# Fitting a nanobody to the helices and strands of a methyltransferase

A surface that mixes serine and threonine hydroxyls with aromatic rings and exposed backbone poses a chemical problem. A binder must cover its nonpolar parts while replacing the hydrogen bonds that its polar groups would otherwise make with water. Here that surface belongs to a SAM-dependent methyltransferase from Vulcanisaeta, possibly one domain of the protein, and the binder is a nanobody.

Target sequence: MIRVGKELSNEVPKLYVIGLGPGDPGLITVMGAEVLRKVKLVFIPYSTSSNRSLAYTIVSKYIGPDTQVVFLGFPMVKEPSKEVLMGGNARAICDGLRRYGSAAFVVLGDSSLYSTFYRIKPFIDCDYEP

Starting nanobody: QVQLVESGGGSVQAGGSLRLSCAASGSSLSRYGMGWYRQAPGKQRELVAAIDSDGSTDYADFVKGRFTISRDNAKNTVYLQMNSLKPEDTAVYYCKALDESPRGGEIAQQYWGQGTQVTVSS

Backbone model:
Amino acid sequence: MIRVGKELSNEVPKLYVIGLGPGDPGLITVMGAEVLRKVKLVFIPYSTSSNRSLAYTIVSKYIGPDTQVVFLGFPMVKEPSKEVLMGGNARAICDGLRRYGSAAFVVLGDSSLYSTFYRIKPFIDCDYEP
Amino acid sequence: QVQLVESGGGSVQAGGSLRLSCAASGSSLSRYGMGWYRQAPGKQRELVAAIDSDGSTDYADFVKGRFTISRDNAKNTVYLQMNSLKPEDTAVYYCKALDESPRGGEIAQQYWGQGTQVTVSS
């Protein structure tokens, strides 16, 4: 039996949640840098254009030239459209994991590294390994 | 669609200077993050310098203050001023644009130039 492509035949995709440090590119962990070099897709959550640009600037030092980037809007205030936006963000994550097999989800560092990811986690309904 | 064309490459003696230009057509660069990359023979393409749509810059560690990236949105052009050139800087230099669009969830569009050769002789 011959199947088209690899997505149907084997691995549960892996989503790496990576802290970028407090905004200094030199403060990313060695493991985070190694993951960024290997993945072909990076998700960058943002609430402002400034933190979007800063996060990409740090990420760009480590990712390969062919690595794709997806920006995910994370609203700072509660509003009725928030669930629609998180649903769209979650679909982008799942589509990306299905297409690329693994990806990084990056967070500008503070003590709440995983709280940004926890806002989207309930909306992600595809299989993945953290 | 954005098209990027690099120019300003060439041969120079060690210690010399070159100024690379990256001219864009098809769309304004004002919303794009821009970068210069280089690729030496047998090596992977690597970031040299980046400048975001707000003008904030970052540089690879090997640059050590020798290069300056700048942008002129009125001329739709990005520059790399390269001073104190070393033979190790010999490479093809590529310009890259990344769409920093506020529309999330889609893959950010990325555009590459075809490259310009820089050769630094000792």

All structures and binding outcomes here are computational estimates, and none has been measured. Residues are numbered sequentially along each chain, without an antibody numbering scheme.

Initially, the nanobody's CDR3 loop pairs with the target strand bearing Val69 and Phe71, while CDR2 rests against the target's helical Ser53 and Thr57. Each mutant is built from, and compared with, the best design so far, called the incumbent. All mutations are in the binder.

## Asp54Glu and Ser56Tyr

Together, Asp54Glu and Ser56Tyr in CDR2 are predicted to be advantageous, and this mutant becomes the incumbent. Asp54 only grazes target Ser50, whereas the longer glutamate hydrogen-bonds to both Ser49 and Ser50. Binder Ser56 has no stable contact, but tyrosine lays its ring against target Leu54 and Thr57. Both side chains gain reach, and this comparison cannot divide the credit.

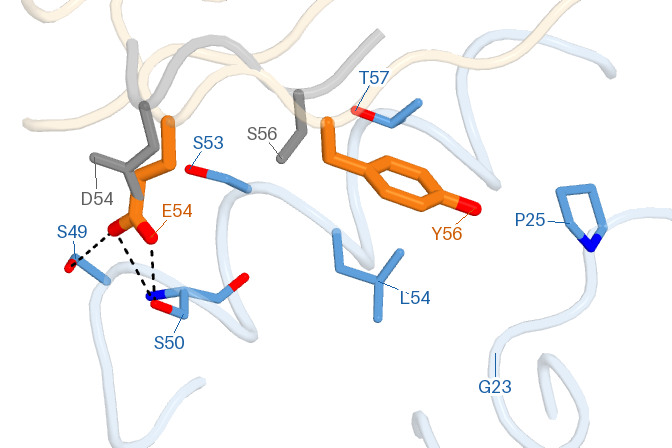
Asp54Glu and Ser56Tyr near target Ser49, Ser50, Leu54 and Thr57, with old side chains in gray, new ones in orange and target residues in blue. The close-ups each come from a single predicted structure, whose polar contacts are dashed; only those that persist from model to model count as bonds in the text.

## Tyr56Val

Tyr56Val ranks lower, so the tyrosine stays. Valine gives up the packing against target Leu54 and Thr57 and finds nothing to replace it. Although hydrophobic, it appears too short to bridge the gap.

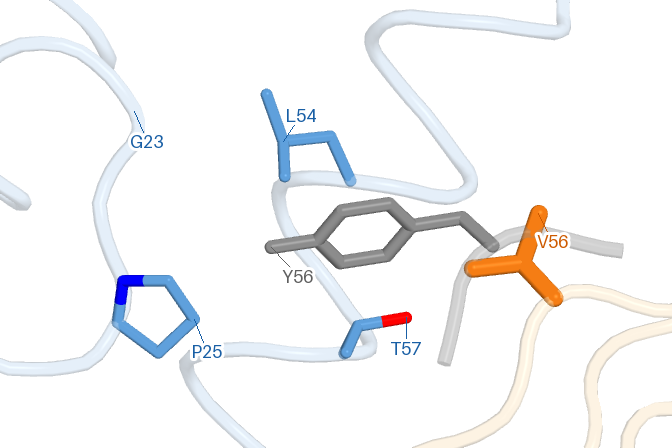
Tyr56Val with target Pro25, Leu54 and Thr57.

## Tyr56Leu and Leu98Ile

The pair Tyr56Leu and Leu98Ile is predicted to be tolerated, leaving the incumbent in place. Leucine at binder position 56 still reaches target Leu54, though not Thr57. In CDR3, isoleucine keeps Leu98's contacts with target Tyr56 and Val69 but loses Phe71. Retaining part of each nonpolar patch may be enough, although neither mutation is tested alone.

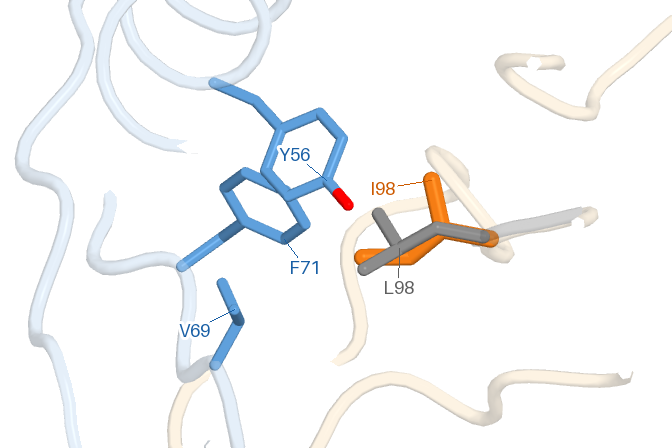
Leu98Ile with target Tyr56, Val69 and Phe71.

## Asp52His and Tyr59Asp

With Asp52His and Tyr59Asp in CDR2, the ranking hardly moves, and neither is kept. Histidine preserves the packing on target Ser53 and adds a hydrogen bond to Thr57, while position 59 loses a faint contact with target Lys61. Nearby, binder Glu54 lets go of target Ser50, and binder Tyr56 of target Leu54. Gains and losses may cancel.

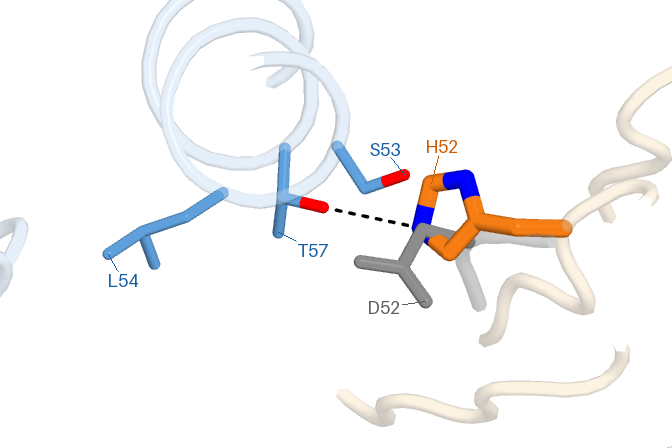
Asp52His with target Ser53, Leu54 and Thr57.

## Asp58Thr

The modelled interface improves with Asp58Thr, which is carried forward. In the incumbent, this CDR2 aspartate lies against target Pro25; threonine packs on target Thr57 instead. A neutral side chain with a methyl group is plausibly easier to bury here than a carboxylate.

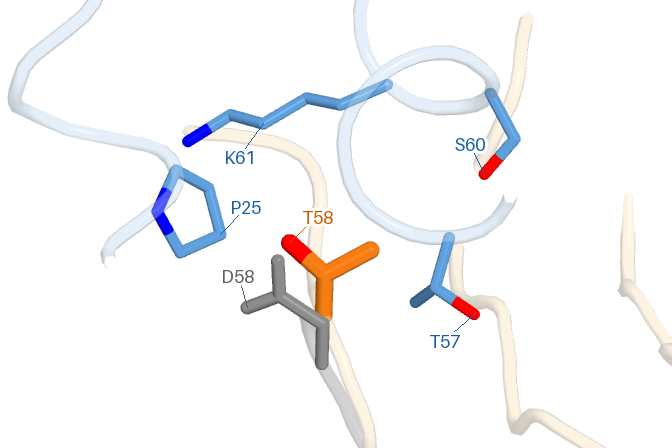
Asp58Thr with target Pro25, Thr57, Ser60 and Lys61.

## Glu54Thr

Glu54Thr ranks level with the incumbent, and glutamate remains. Threonine loses the hydrogen bond and packing with target Ser50 and merely brushes Ser53. Those glutamate contacts therefore seem dispensable, which suggests that the tyrosine supplies more of the earlier double mutant's gain.

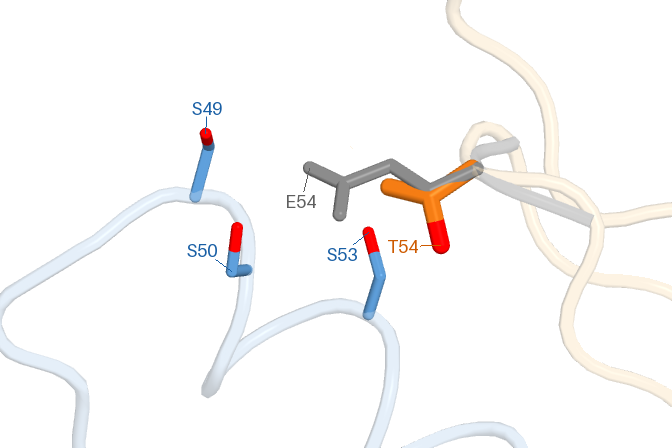
Glu54Thr with target Ser49, Ser50 and Ser53.

## Lys96Asn

Lys96Asn, at the base of CDR3, is predicted to be severely damaging and is discarded. Lysine hydrogen-bonds to target Tyr56, which the shorter asparagine scarcely reaches, and binder Ala108 also loses its packing on target Val69. The lysine's length or charge may help seat the loop, since the lost contacts seem modest for so large a drop.

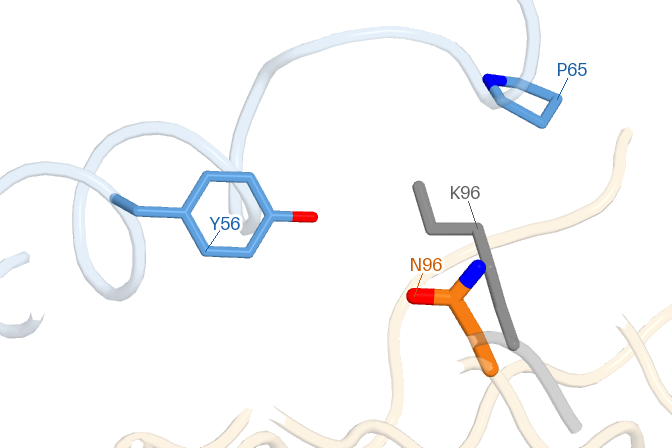
Lys96Asn with target Tyr56 and Pro65.

## Asp52Ser

Asp52Ser ranks higher and yields a new incumbent. Serine keeps the aspartate's packing on target Ser53 and adds a hydrogen bond to it. Binder Glu54 trades its hydrogen bond to target Ser50 for one to Ser49 and gains a backbone hydrogen bond with Ser53. A small, neutral hydroxyl probably lets CDR2 settle against the helix.

Binder Lys96 loses its hydrogen bond to target Tyr56 in this model, so that bond alone is unlikely to explain the lysine's importance.

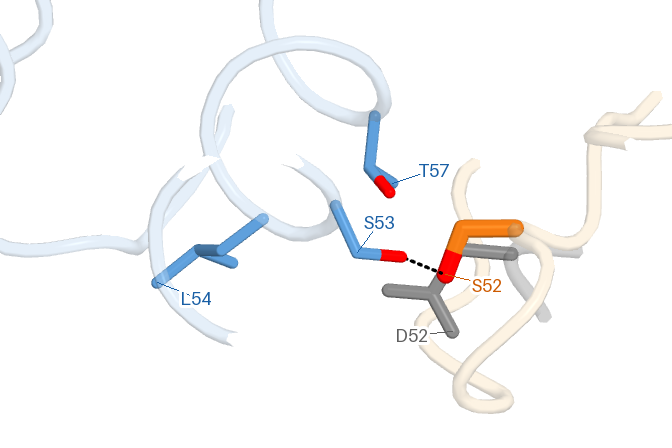
Asp52Ser with target Ser53, Leu54 and Thr57.

## Arg31Gly and Gly104Ser

Combining Arg31Gly and Gly104Ser has a neutral predicted effect, and the incumbent stands. Position 31 in CDR1 makes no lasting contact with either side chain. In CDR3, Ser104 adds hydrogen bonds that glycine lacks, to target Asn89 and the Gly73 backbone. Binder Gly105 pairs with the backbone of target Phe71, and binder Pro102 shifts from target Tyr46 to Phe71. The new bonds may only repay the cost of displacing water.

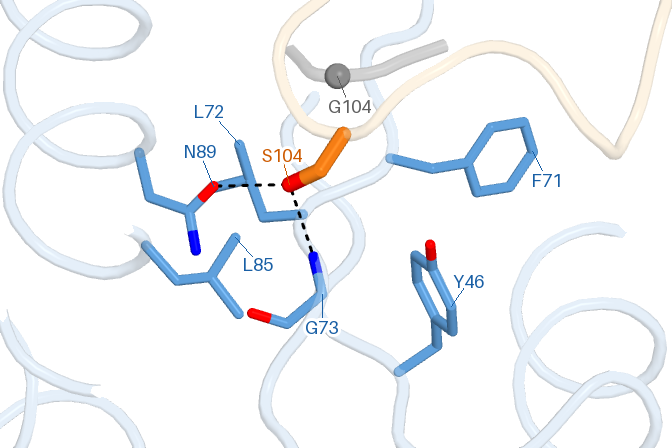
Gly104Ser with target Tyr46, Phe71, Gly73 and Asn89.

## Ser52Leu

Under Ser52Leu the modelled interface deteriorates, so serine is retained. Leucine packs on target Tyr56 and Thr57 but abandons Ser53, and binder Glu54 loses its backbone hydrogen bond to that same serine. Bulk alone is an unlikely cause, since the histidine-containing mutant is tolerated. The loss of a polar partner for target Ser53 fits better.

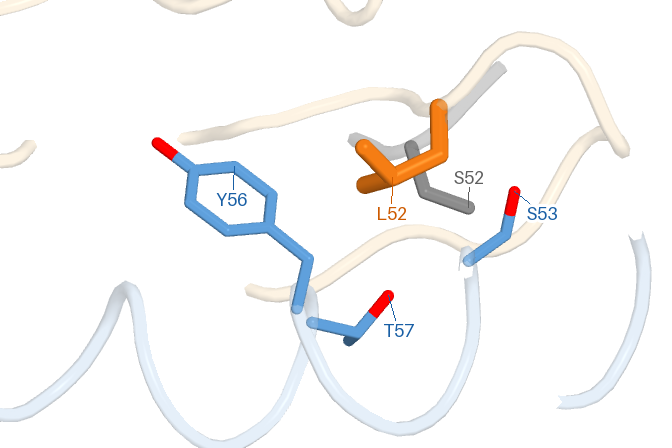
Ser52Leu with target Ser53, Tyr56 and Thr57.

## Glu106Gln

Glu106Gln ranks about the same and is not adopted. Either side chain at this CDR3 position only skims target Val69 and Val70, so the charge appears to matter little.

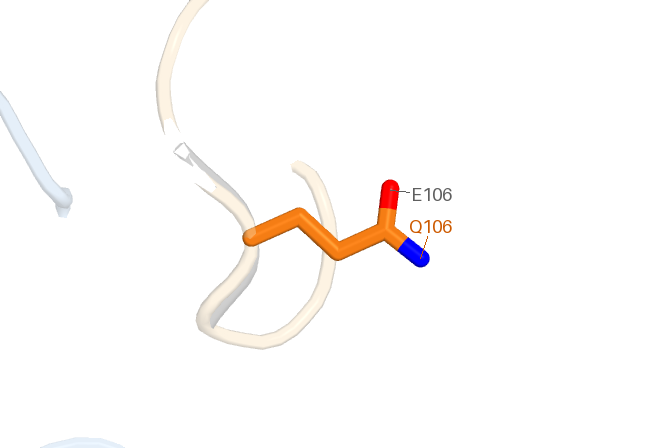
Close-up of Glu106Gln, with no target residue near enough to draw.

## Gly104Ser and Glu106Gln

Pairing Gly104Ser with Glu106Gln is predicted to be tolerated, without displacing the incumbent. Ser104 again bonds to target Gly73 and Asn89, Gln106 stays peripheral, and binder Ser101 gains a hydrogen bond to target Arg52. Because Glu106Gln is neutral alone, the serine seems to add little despite these bonds.

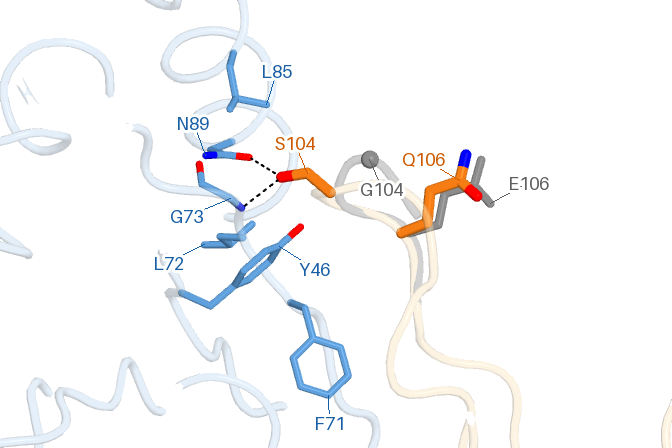
Gly104Ser and Glu106Gln with target Tyr46, Phe71, Gly73 and Asn89.

## Asp99Leu and Gly104Ser

The mutant carrying Asp99Leu and Gly104Ser ranks neither better nor worse and is set aside. In CDR3, leucine makes the same glancing contact with target Phe71 as aspartate. Ser104 repeats its hydrogen bonds, and binder Pro102 again leaves target Tyr46 for Phe71, an exchange that may offset them.

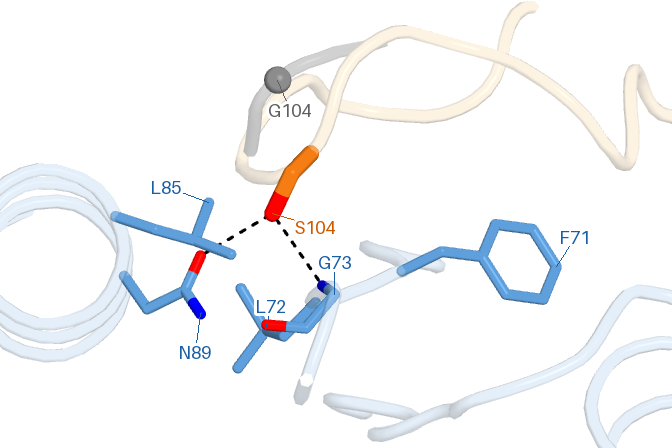
Gly104Ser with target Phe71, Gly73 and Asn89.

## Gly33Ala

Gly33Ala leaves the ranking essentially unchanged, so glycine stays. The added methyl group in CDR1 turns a marginal contact with target Tyr56 into packing, but the extra surface is probably too small to register.

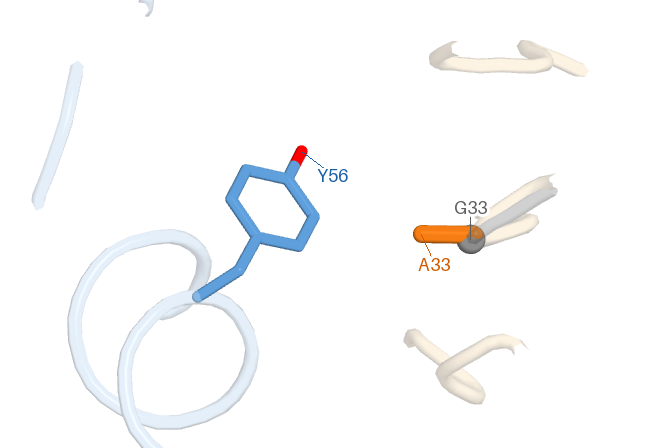
Gly33Ala with target Tyr56.

## Asp99Leu

On its own, Asp99Leu has a negligible predicted effect and is not retained. Like aspartate, leucine hardly meets target Phe71. A hydrophobic side chain presumably earns little unless it becomes buried.

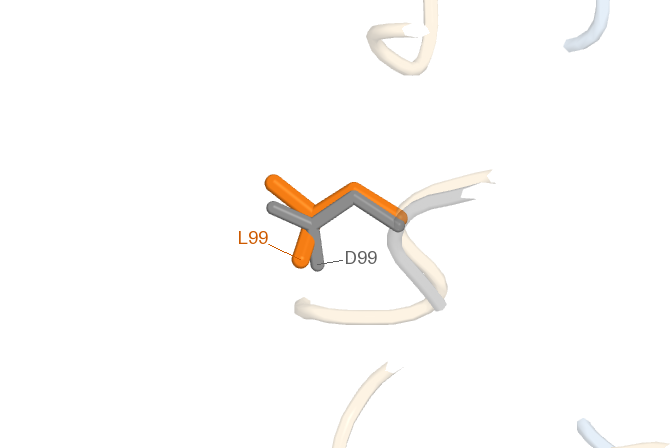
Close-up of Asp99Leu, with no target residue near enough to draw.

## Leu29Ile

Leu29Ile is predicted to be tolerated, and the incumbent is kept. Neither isomer at this CDR1 position holds a contact with the target, consistent with the unchanged ranking.

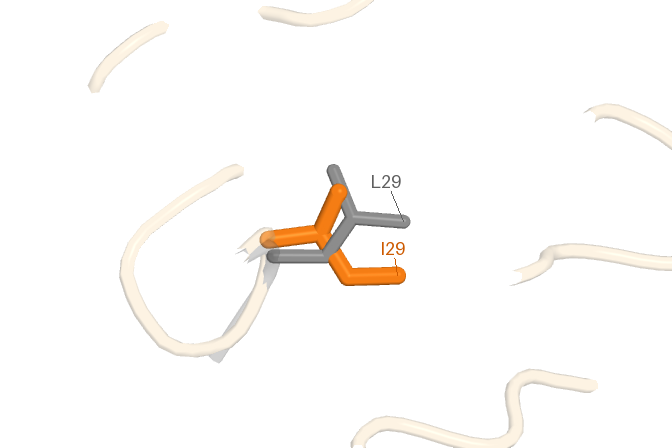
Close-up of Leu29Ile, with no target residue near enough to draw.

## The resulting nanobody

The best design carries Asp52Ser, Asp54Glu, Ser56Tyr and Asp58Thr, all in CDR2. It ranks far better than the starting nanobody, and its interface is predicted with confidence.

Final sequence: QVQLVESGGGSVQAGGSLRLSCAASGSSLSRYGMGWYRQAPGKQRELVAAISSEGYTTYADFVKGRFTISRDNAKNTVYLQMNSLKPEDTAVYYCKALDESPRGGEIAQQYWGQGTQVTVSS

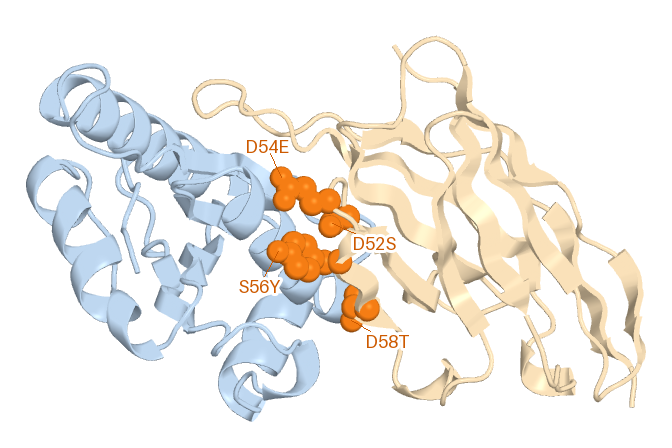
The final complex, with the target in pale blue, the binder in pale orange and the side chains that differ from the start as orange spheres.

## What this target wants from a binder

Against the target's helical face, the predictions favor a small hydroxyl at binder position 52 to partner target Ser53, a side chain at 56 long enough to cover target Leu54, and threonine over aspartate at 58, beside target Thr57. Tyrosine serves at 56, leucine may suffice, and position 54 accepts glutamate or threonine.

In CDR3, they favor keeping Lys96. The modelled interface also rests on nonpolar Leu98 against target Tyr56, Val69 and Phe71, on Ala108 pairing with the target's Val69 backbone, and on Glu100, Pro102, Ile107 and Gln110. In the framework, Tyr37, Arg45 and Trp112 surround target Pro65, and Asp61 forms a salt bridge with target Lys61. Apart from Lys96 and Leu98, these positions are untested by mutation.

The predictions argue against valine at binder position 56, leucine at 52 and, most strongly, asparagine at 96. They show no clear reward for the changes tried in CDR1 or at positions 99, 104 and 106, even where new contacts form.